# An antibody Fv against olivetolic acid cyclase, edit by edit

A valine on a helix of olivetolic acid cyclase, from Cannabis sativa, sits ringed by the starting antibody's heavy-chain side chains. The structures and binding effects described here are computed predictions, and experiments might show otherwise.

Target sequence: MAVKHLIVLKFKDEITEAQKEEFFKTYVNLVNIIPAMKDVYWGKDVTQKNKEEGYTHIVEVTFESVETIQDYIIHPAHVGFGDVYRSFWEKLLIFDYTPRK

Starting binder: VH: QVQLVESGGGVVRPGRSLRLSCAASGFTLGESLMNWVRQAPGKGLEWVAYISLYMGIIYYRDSVKGRFTISRDDSKNTLYLQMNSLRTEDTAVYYCARKNFYVTSGGGLIFLMLVWGLGTTVTVSS VL: DIVMTQSPLSLSVTPGEPASISCRSSQSVSGRNGRVPLDWYLQKPGHSPQLLIYLGSNRASGVPDRFSGSGSGTEYTLKISRVEAEDVGVYYCMQSSSLPLTFGQGTKLEIK

This is the structural model for those sequences.
């Protein structure tokens, strides 16, 4: 049963566009390192309906199951990504769901 | 100079407890992924656990899970390993090691365990 | 758990001669894009381990160029082109593809 892992994020004000590009390039590359990750997409908020909340970007990752999300969380590459980039984001919202029609 | 020094090893009977220390100098523990690795007498290296303070993640190998606990004292820049319910198979030299992460221009991650402590010996025998 | 199997477990080498150590994993540790999270360590007698090779083939800072690593999939090799007396110790491969992190059982290198 596929699960979507959504990360909605706001970067700290001092983070440059070049740094954000590095952040996403590195994050997307995790799909090549962490077997549990199946697909990664990311983008900027294009409608800005919740502009006052300050979130600007979203990442979507597909996992085969809820159990494989735990494998990703503890994976050394995910932990290492966080240790390098934790200082880039101000806040996150994380939502995991099983798609339904 | 970056350095790790372990202490707190000793000889204890099965079922007892020990607390190991890993004192860091030349860097801040809270900025690094730290590992414990052990080596039984005459045997190879065995990874035990790691901690990422930024990510709030601690992971233990199955054989020590529930018995070993990592903690830290930021004021002393020191990592601890509380070892409870010790077994004879926990007999080993215990190393702490710093794992560094680097990002390449292509977005790749490099993981290096460059800095190892000197080791402290734990003997569990009846 | 990924089991790392080294061979030989012991080597006795004349100074100046080459040495080769293999490491086989129970499943591939290579990533989808050819990434090889396989490292080599040397533990000299009485010392803690030191990193020699990371990501399959990259020498750590200060490691002489007589050391080289190669391999992919489940088969990896550490080569020493000309063994010197300072190379004595136990060599370990380690995979960091998945948890738990696992080491090979070690290869002891001695000078004859």
């Amino acid at each position: 049963m596929a699960v979507k892992h959504l990360i909605v994020l706001k970067f700290k004000d001092e983070i440059t566009e070049a740094q954000k590009e590095e952040f996403f390039k590195t994050y997307v590359n995790l799909v090549n390192i962490i077997p549990a990750m199946k697909d990664v997409y990311w983008g900027k908020d294009v409608t800005q309906k919740n502009k006052e909340e300050g979130y600007t970007h979203i990442v979507e990752v597909t996992f085969e199951s809820v159990e494989t999300i735990q494998d990703y969380i503890i994976h050394p590459a995910h932990v290492g990504f966080g240790d390098v980039y934790r200082s880039f984001w101000e806040k996150l919202l994380i939502f995991d769901y099983t798609p339904r029609k | 100079q970056v350095q790790l020094v372990e202490s707190g090893g000793g000889v204890v009977r099965p079922g007892r407890s020990l607390r190991l220390s890993c004192a860091a100098s030349g860097f801040t523990l809270g900025e690094s992924l730290m590992n414990w690795v052990r080596q039984a007498p005459g045997k190879g290296l065995e990874w035990v656990a790691y901690i990422s303070l930024y990510m709030g993640i601690i992971y233990y190998r199955d054989s020590v899970k529930g018995r070993f606990t990592i903690s830290r004292d930021d004021s002393k820049n020191t990592l601890y390993l509380q070892m409870n319910s010790l077994r004879t198979e926990d007999t080993a030299v215990y190393y702490c090691a710093r794992k560094n992460f680097y990002v390449t221009s292509g977005g790749g991650l490099i993981f290096l365990m460059l800095v190892w402590g000197l080791g402290t010996t734990v003997t569990v025998s009846s | 758990d990924i089991v790392m199997t080294q061979s030989p477990l012991s080597l006795s080498v004349t100074p100046g001669e080459p040495a080769s150590i293999s490491c086989r994993s129970s499943q591939s540790v290579s990533g989808r894009n050819g990434r090889v999270p396989l490292d080599w360590y040397l533990q000299k007698p009485g010392h803690s381990p030191q990193l020699l090779i990371y990501l399959g083939s990259n020498r750590a800072s200060g490691v002489p160029d007589r050391f080289s690593g190669s391999g992919s999939g489940t088969e990896y090799t550490l080569k020493i082109s000309r063994v010197e007396a300072e190379d004595v110790g136990v060599y370990y491969c380690m995979q960091s593809s998945s948890l738990p992190l696992t080491f090979g059982q070690g290869t002891k290198l001695e000078i004859k």

Numbering runs sequentially along each chain, without an antibody scheme. Binder residues are marked heavy or light, and all others belong to the target.

The valine is V79. CDR-H1 and CDR-H2 meet its helix, CDR-H3 bridges to the helix carrying T26 and N29, CDR-L1 lies around N32, and CDR-L3 reaches I74 and P76.

## Trial 1: heavy L33M/G108L/F111P

With heavy L33M/G108L/F111P, the binder is predicted to bind slightly more avidly. Heavy M33 keeps the leucine's contact with V79, heavy L108 only grazes N29, and heavy P111 gives up the ring's contacts with P76 and A77. Nearby, the backbone of heavy G106 gains a hydrogen bond to N29. Proline may reshape CDR-H3 helpfully, but no edit is isolated. All three carry forward.

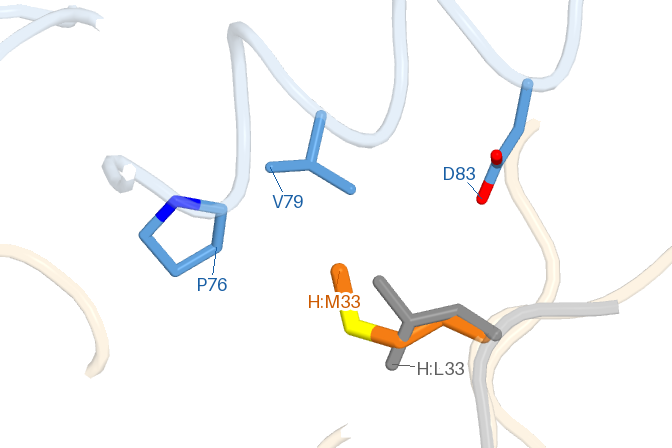
Heavy L33M near target P76, V79 and D83, with the old side chain gray, the new one orange and target residues blue. Only one of the repeated predictions is pictured each time, with dashes for its possible hydrogen bonds; the description keeps to bonds found in a majority of the models.

## Trial 2: heavy L53N and light R35V/P37L

For heavy L53N with light R35V/P37L, the predicted result is a gain in binding over the running best. Light L37 rests against I33, where proline made no lasting contact. Heavy N53 only brushes R86, and light position 35 has no stable contact just before or after the edit. Covering the hydrophobic I33 is a plausible source of the gain. All three edits stay.

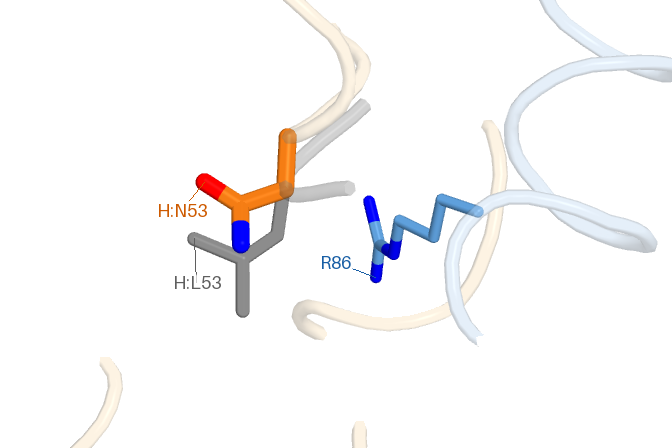
Heavy L53N beside target R86.

## Trial 3: heavy N53R/Y54S/I57K

Modelled binding for heavy N53R/Y54S/I57K seems weaker than for the running best. Heavy R53 and heavy S54 form hydrogen bonds with D83, but the tyrosine's packing against H78, V79 and W89 disappears. Heavy K57 keeps V79 while losing I73 and I74. The new polar bonds apparently do not repay the lost hydrophobic contact, and the edits are dropped.

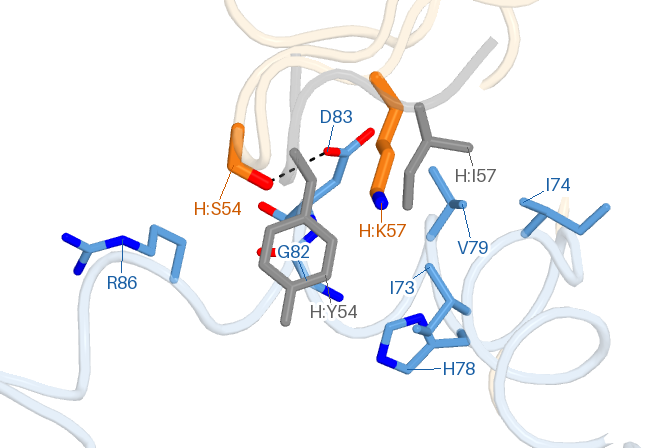
Heavy Y54S/I57K with target I73, I74, H78, V79 and D83.

## Trial 4: heavy F101S

With heavy F101S in place, the binder slightly outperforms the running best in predicted binding. This CDR-H3 position keeps G80 and lets go of P76. Elsewhere, hydrogen bonds appear from the heavy G30 backbone to R86 and from heavy Y54 to H78. The smaller side chain may let neighbouring loops settle against the helix. The edit is kept.

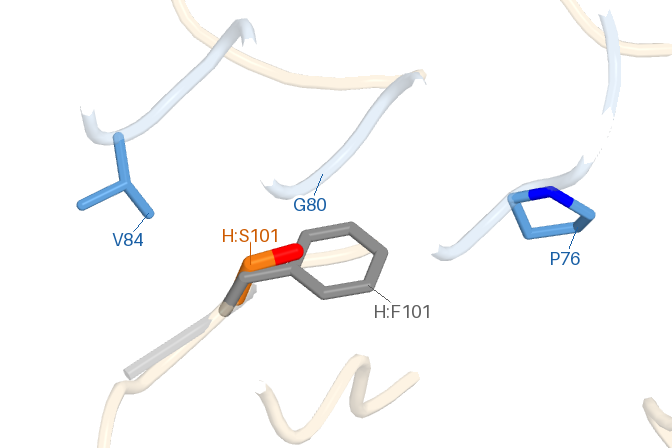
Heavy F101S near target P76, G80 and V84.

## Trial 5: light N33Y/V35N/L101F

Judged against the running best, light N33Y/V35N/L101F diminishes computed binding. Light Y33 still touches N32 but loses the asparagine's hydrogen bond to it. Light N35 adds contact with N32 and I33, and light F101 with P76. The lost bond may outweigh this extra packing. The edits are set aside.

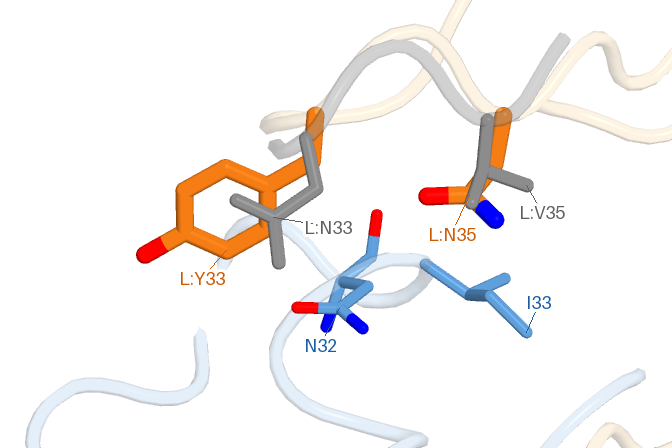
Light N33Y/V35N beside target N32 and I33.

## Trial 6: light S97L

Once light S97L is in the sequence, affinity is expected to be about unchanged. In CDR-L3, serine only skims P35 and H75, whereas leucine leans on P35 and makes a backbone hydrogen bond to H75. The contacts do not explain why this brings no benefit. Serine stays.

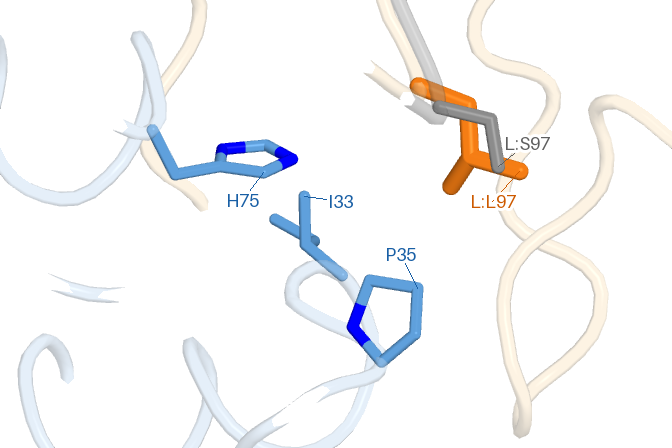
Light S97L with target I33, P35 and H75.

## Trial 7: heavy G107N

With heavy G107N, the binder is predicted to bind much as before. The backbone hydrogen bond to N29 survives, while asparagine adds a hydrogen bond to E22 and contact with K25 and T26. Surface polar groups already bond with water, which may explain the even trade. Glycine stays.

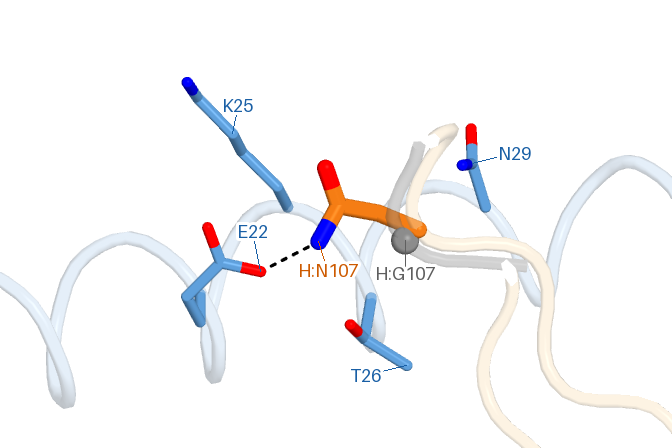
Heavy G107N with target E22, K25, T26 and N29.

## Trial 8: heavy S32N/N53Y/Y59F

Computed binding for heavy S32N/N53Y/Y59F shows a loss relative to the running best. Heavy N32 remains at the fringe of D83, heavy Y53 lies against R86, and heavy F59 keeps I74. Hydrogen bonds from heavy S52 to D83 and heavy Y54 to H78 vanish, suggesting that added bulk shifts CDR-H2. None of the edits is kept.

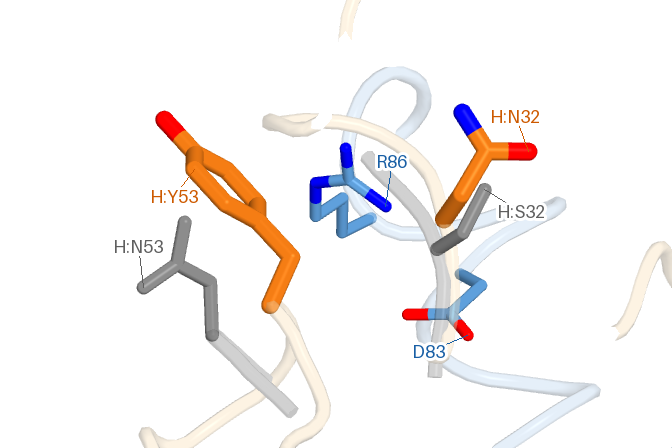
Heavy S32N/N53Y near target D83 and R86.

## Trial 9: heavy Y54W/G107Y and light N33L

Predicted binding strength for heavy Y54W/G107Y with light N33L seems lower than for the running best. Heavy W54 covers much the same patch as tyrosine but hydrogen-bonds to the V79 backbone instead of H78. Heavy Y107 keeps the N29 bond and adds contact with E22 and K25. Light L33 loses the hydrogen bond to N32, a possible cost shared with trial 5. The edits are dropped.

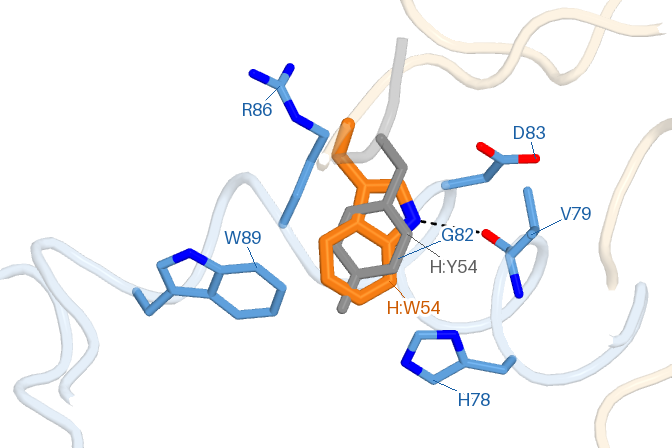
Heavy Y54W among target H78, V79, G82, R86 and W89.

## Trial 10: heavy E31S/S101F/G106S

With heavy E31S/S101F/G106S in place, the binder is predicted to underperform the running best. Heavy F101 regains P76, while the bond from heavy G30 to R86 disappears, reversing changes seen in trial 4. Heavy S106 loses glycine's backbone bond to N29, and heavy S31 removes a negative charge near R86. Each could contribute, and none is kept.

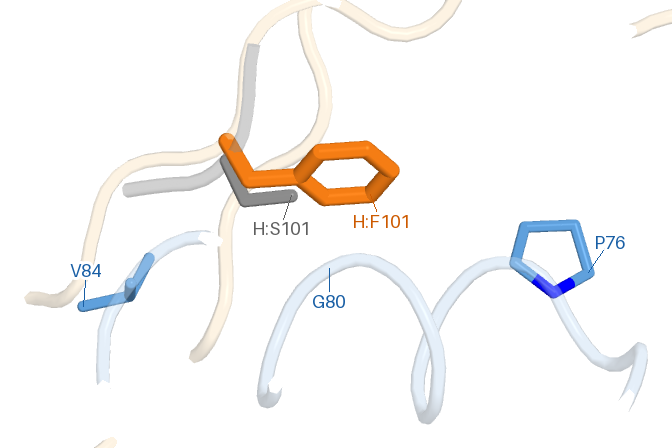
Heavy S101F near target P76, G80 and V84.

## Trial 11: heavy Y50F/Y59L and light L101V

Judged against the running best, heavy Y50F/Y59L with light L101V greatly diminishes modelled binding. Lacking the hydroxyl, heavy F50 loses the hydrogen bond to the I74 backbone, and it also leaves V79. Heavy L59 scarcely reaches I74, and light V101 loses a faint contact with P76. Loosening several neighbouring contacts together may explain the large drop. The edits are discarded.

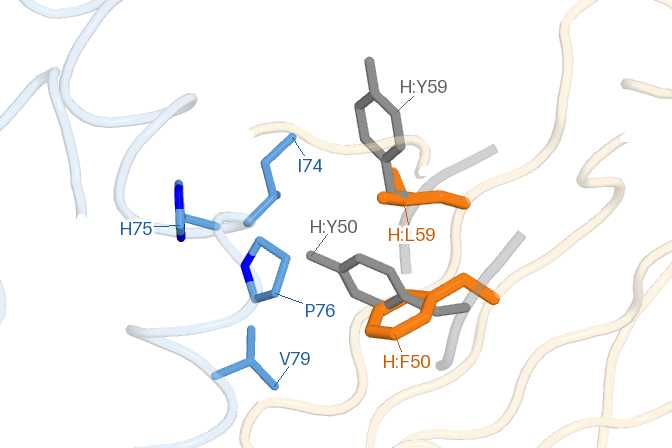
Heavy Y50F/Y59L with target I74, H75, P76 and V79.

## Trial 12: heavy Y50V

Once heavy Y50V is in the sequence, predicted affinity stays about the same. Valine also loses the I74 bond and the V79 contact, while heavy M55 picks up I73 and light V35 picks up I33. Losing that bond is therefore unlikely to explain trial 11 alone, which points to the other edits there or their combination. The running best keeps tyrosine.

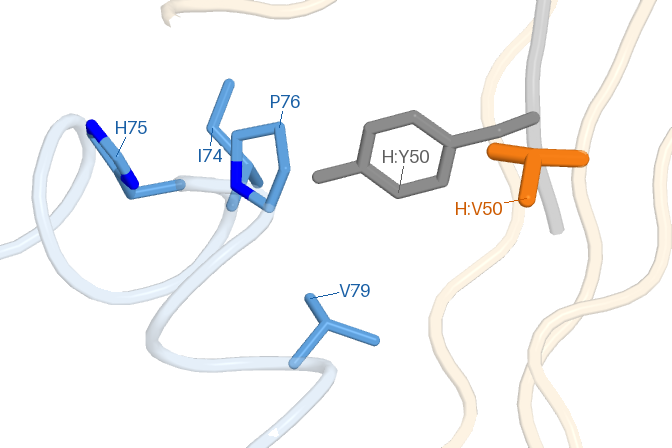
Heavy Y50V with target I74, H75, P76 and V79.

## Trial 13: heavy N53W/Y54E and light G31T

With heavy N53W/Y54E and light G31T, the binder is expected to bind far less avidly. Heavy E54 retains only R86 from the tyrosine's broad patch, and heavy W53 finds no lasting partner. Light T31 gains contact with N32 and I33, including a bond to the N32 backbone. As in trial 3, removing the ring from heavy position 54 is a likely cost. The edits are dropped.

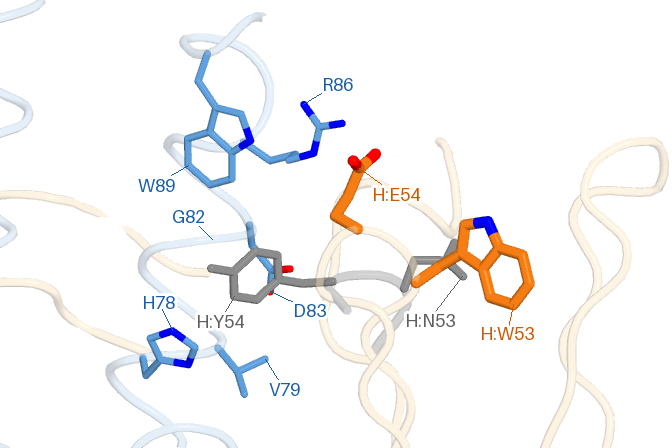
Heavy N53W/Y54E among target H78, V79, G82, R86 and W89.

## Trial 14: heavy S52Y/V103Y and light L101D

For heavy S52Y/V103Y with light L101D, the computed result is a large loss in binding. In the running best, heavy S52 hydrogen-bonds to D83, heavy V103 sits against T26 and Y85, and light L101 grazes P76. The variant cannot be placed reliably on the target, so its contacts are unknown. Crowding by the tyrosines or a poorly accommodated charge are only guesses. None of the edits is kept.

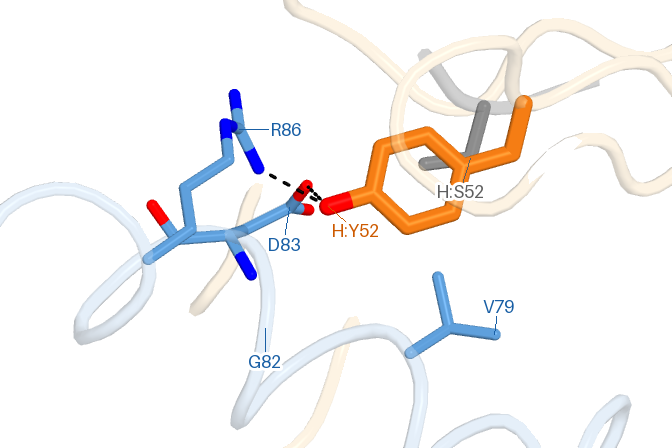
Heavy S52Y with target V79, G82, D83 and R86.

## Trial 15: heavy E31S/M55E/S101F

Modelled binding for heavy E31S/M55E/S101F seems weaker than for the running best. Heavy S31 loses marginal contact with D83 and R86, as heavy E55 does with H78. Heavy F101 again reaches P76, and the bonds from heavy G30 to R86 and heavy S52 to D83 disappear, as they do in trial 10. That repetition casts suspicion on the shared edits. The running best stands.

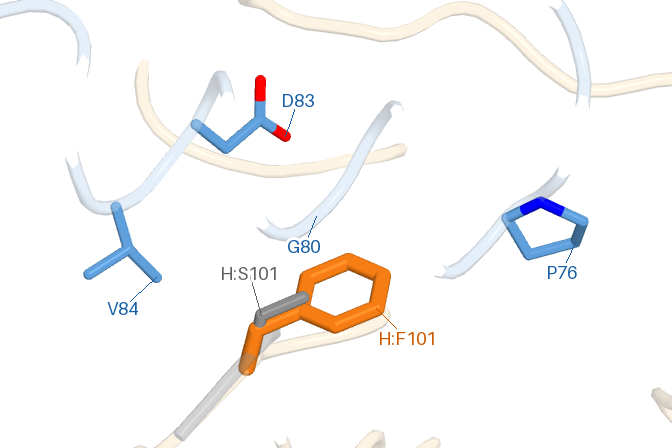
Heavy S101F near target P76, G80, D83 and V84.

## The design with heavy L33M/L53N/F101S/G108L/F111P and light R35V/P37L

The overall best combines the edits of trials 1, 2 and 4. It is predicted to bind far better than the start, with moderate confidence in the modelled interface.

Final binder: VH: QVQLVESGGGVVRPGRSLRLSCAASGFTLGESMMNWVRQAPGKGLEWVAYISNYMGIIYYRDSVKGRFTISRDDSKNTLYLQMNSLRTEDTAVYYCARKNSYVTSGGLLIPLMLVWGLGTTVTVSS VL: DIVMTQSPLSLSVTPGEPASISCRSSQSVSGRNGVVLLDWYLQKPGHSPQLLIYLGSNRASGVPDRFSGSGSGTEYTLKISRVEAEDVGVYYCMQSSSLPLTFGQGTKLEIK

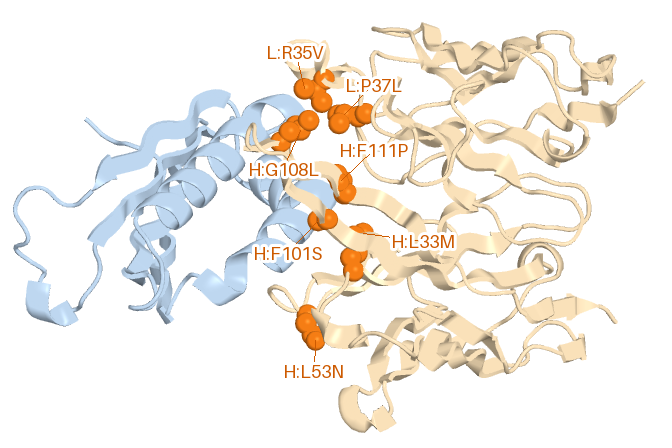
The whole final complex, with the target pale blue, the binder pale orange and side chains that differ from the start as orange spheres.

## What this target wants from a binder

The predictions favor hydrophobic cover across the site's helices. Heavy Y54 spans H78, V79, G82, R86 and W89, while heavy M33, heavy I57, heavy Y59 and light L99 cover the stretch from I73 to V79. Heavy V103 and heavy L109 bridge the helices, and heavy L108 and light L37 meet I33.

The favored polar contacts are compact: heavy S52 bonds to D83, light N33 to N32, and the backbones of heavy G106 and heavy G107 to N29. Light R32, never varied, bonds to the target backbone around P35. Heavy position 101 slightly prefers serine to phenylalanine, and heavy position 50 tolerates valine. Extra contacts from light S97L or heavy G107N bring no predicted gain.

The predictions disfavor variants that replace heavy Y54, light N33 or light L101, put bulky residues at heavy positions 52 and 53, or thin several contacts around I74 at once. These cautions come from combined edits, so the cost of each alone remains an inference.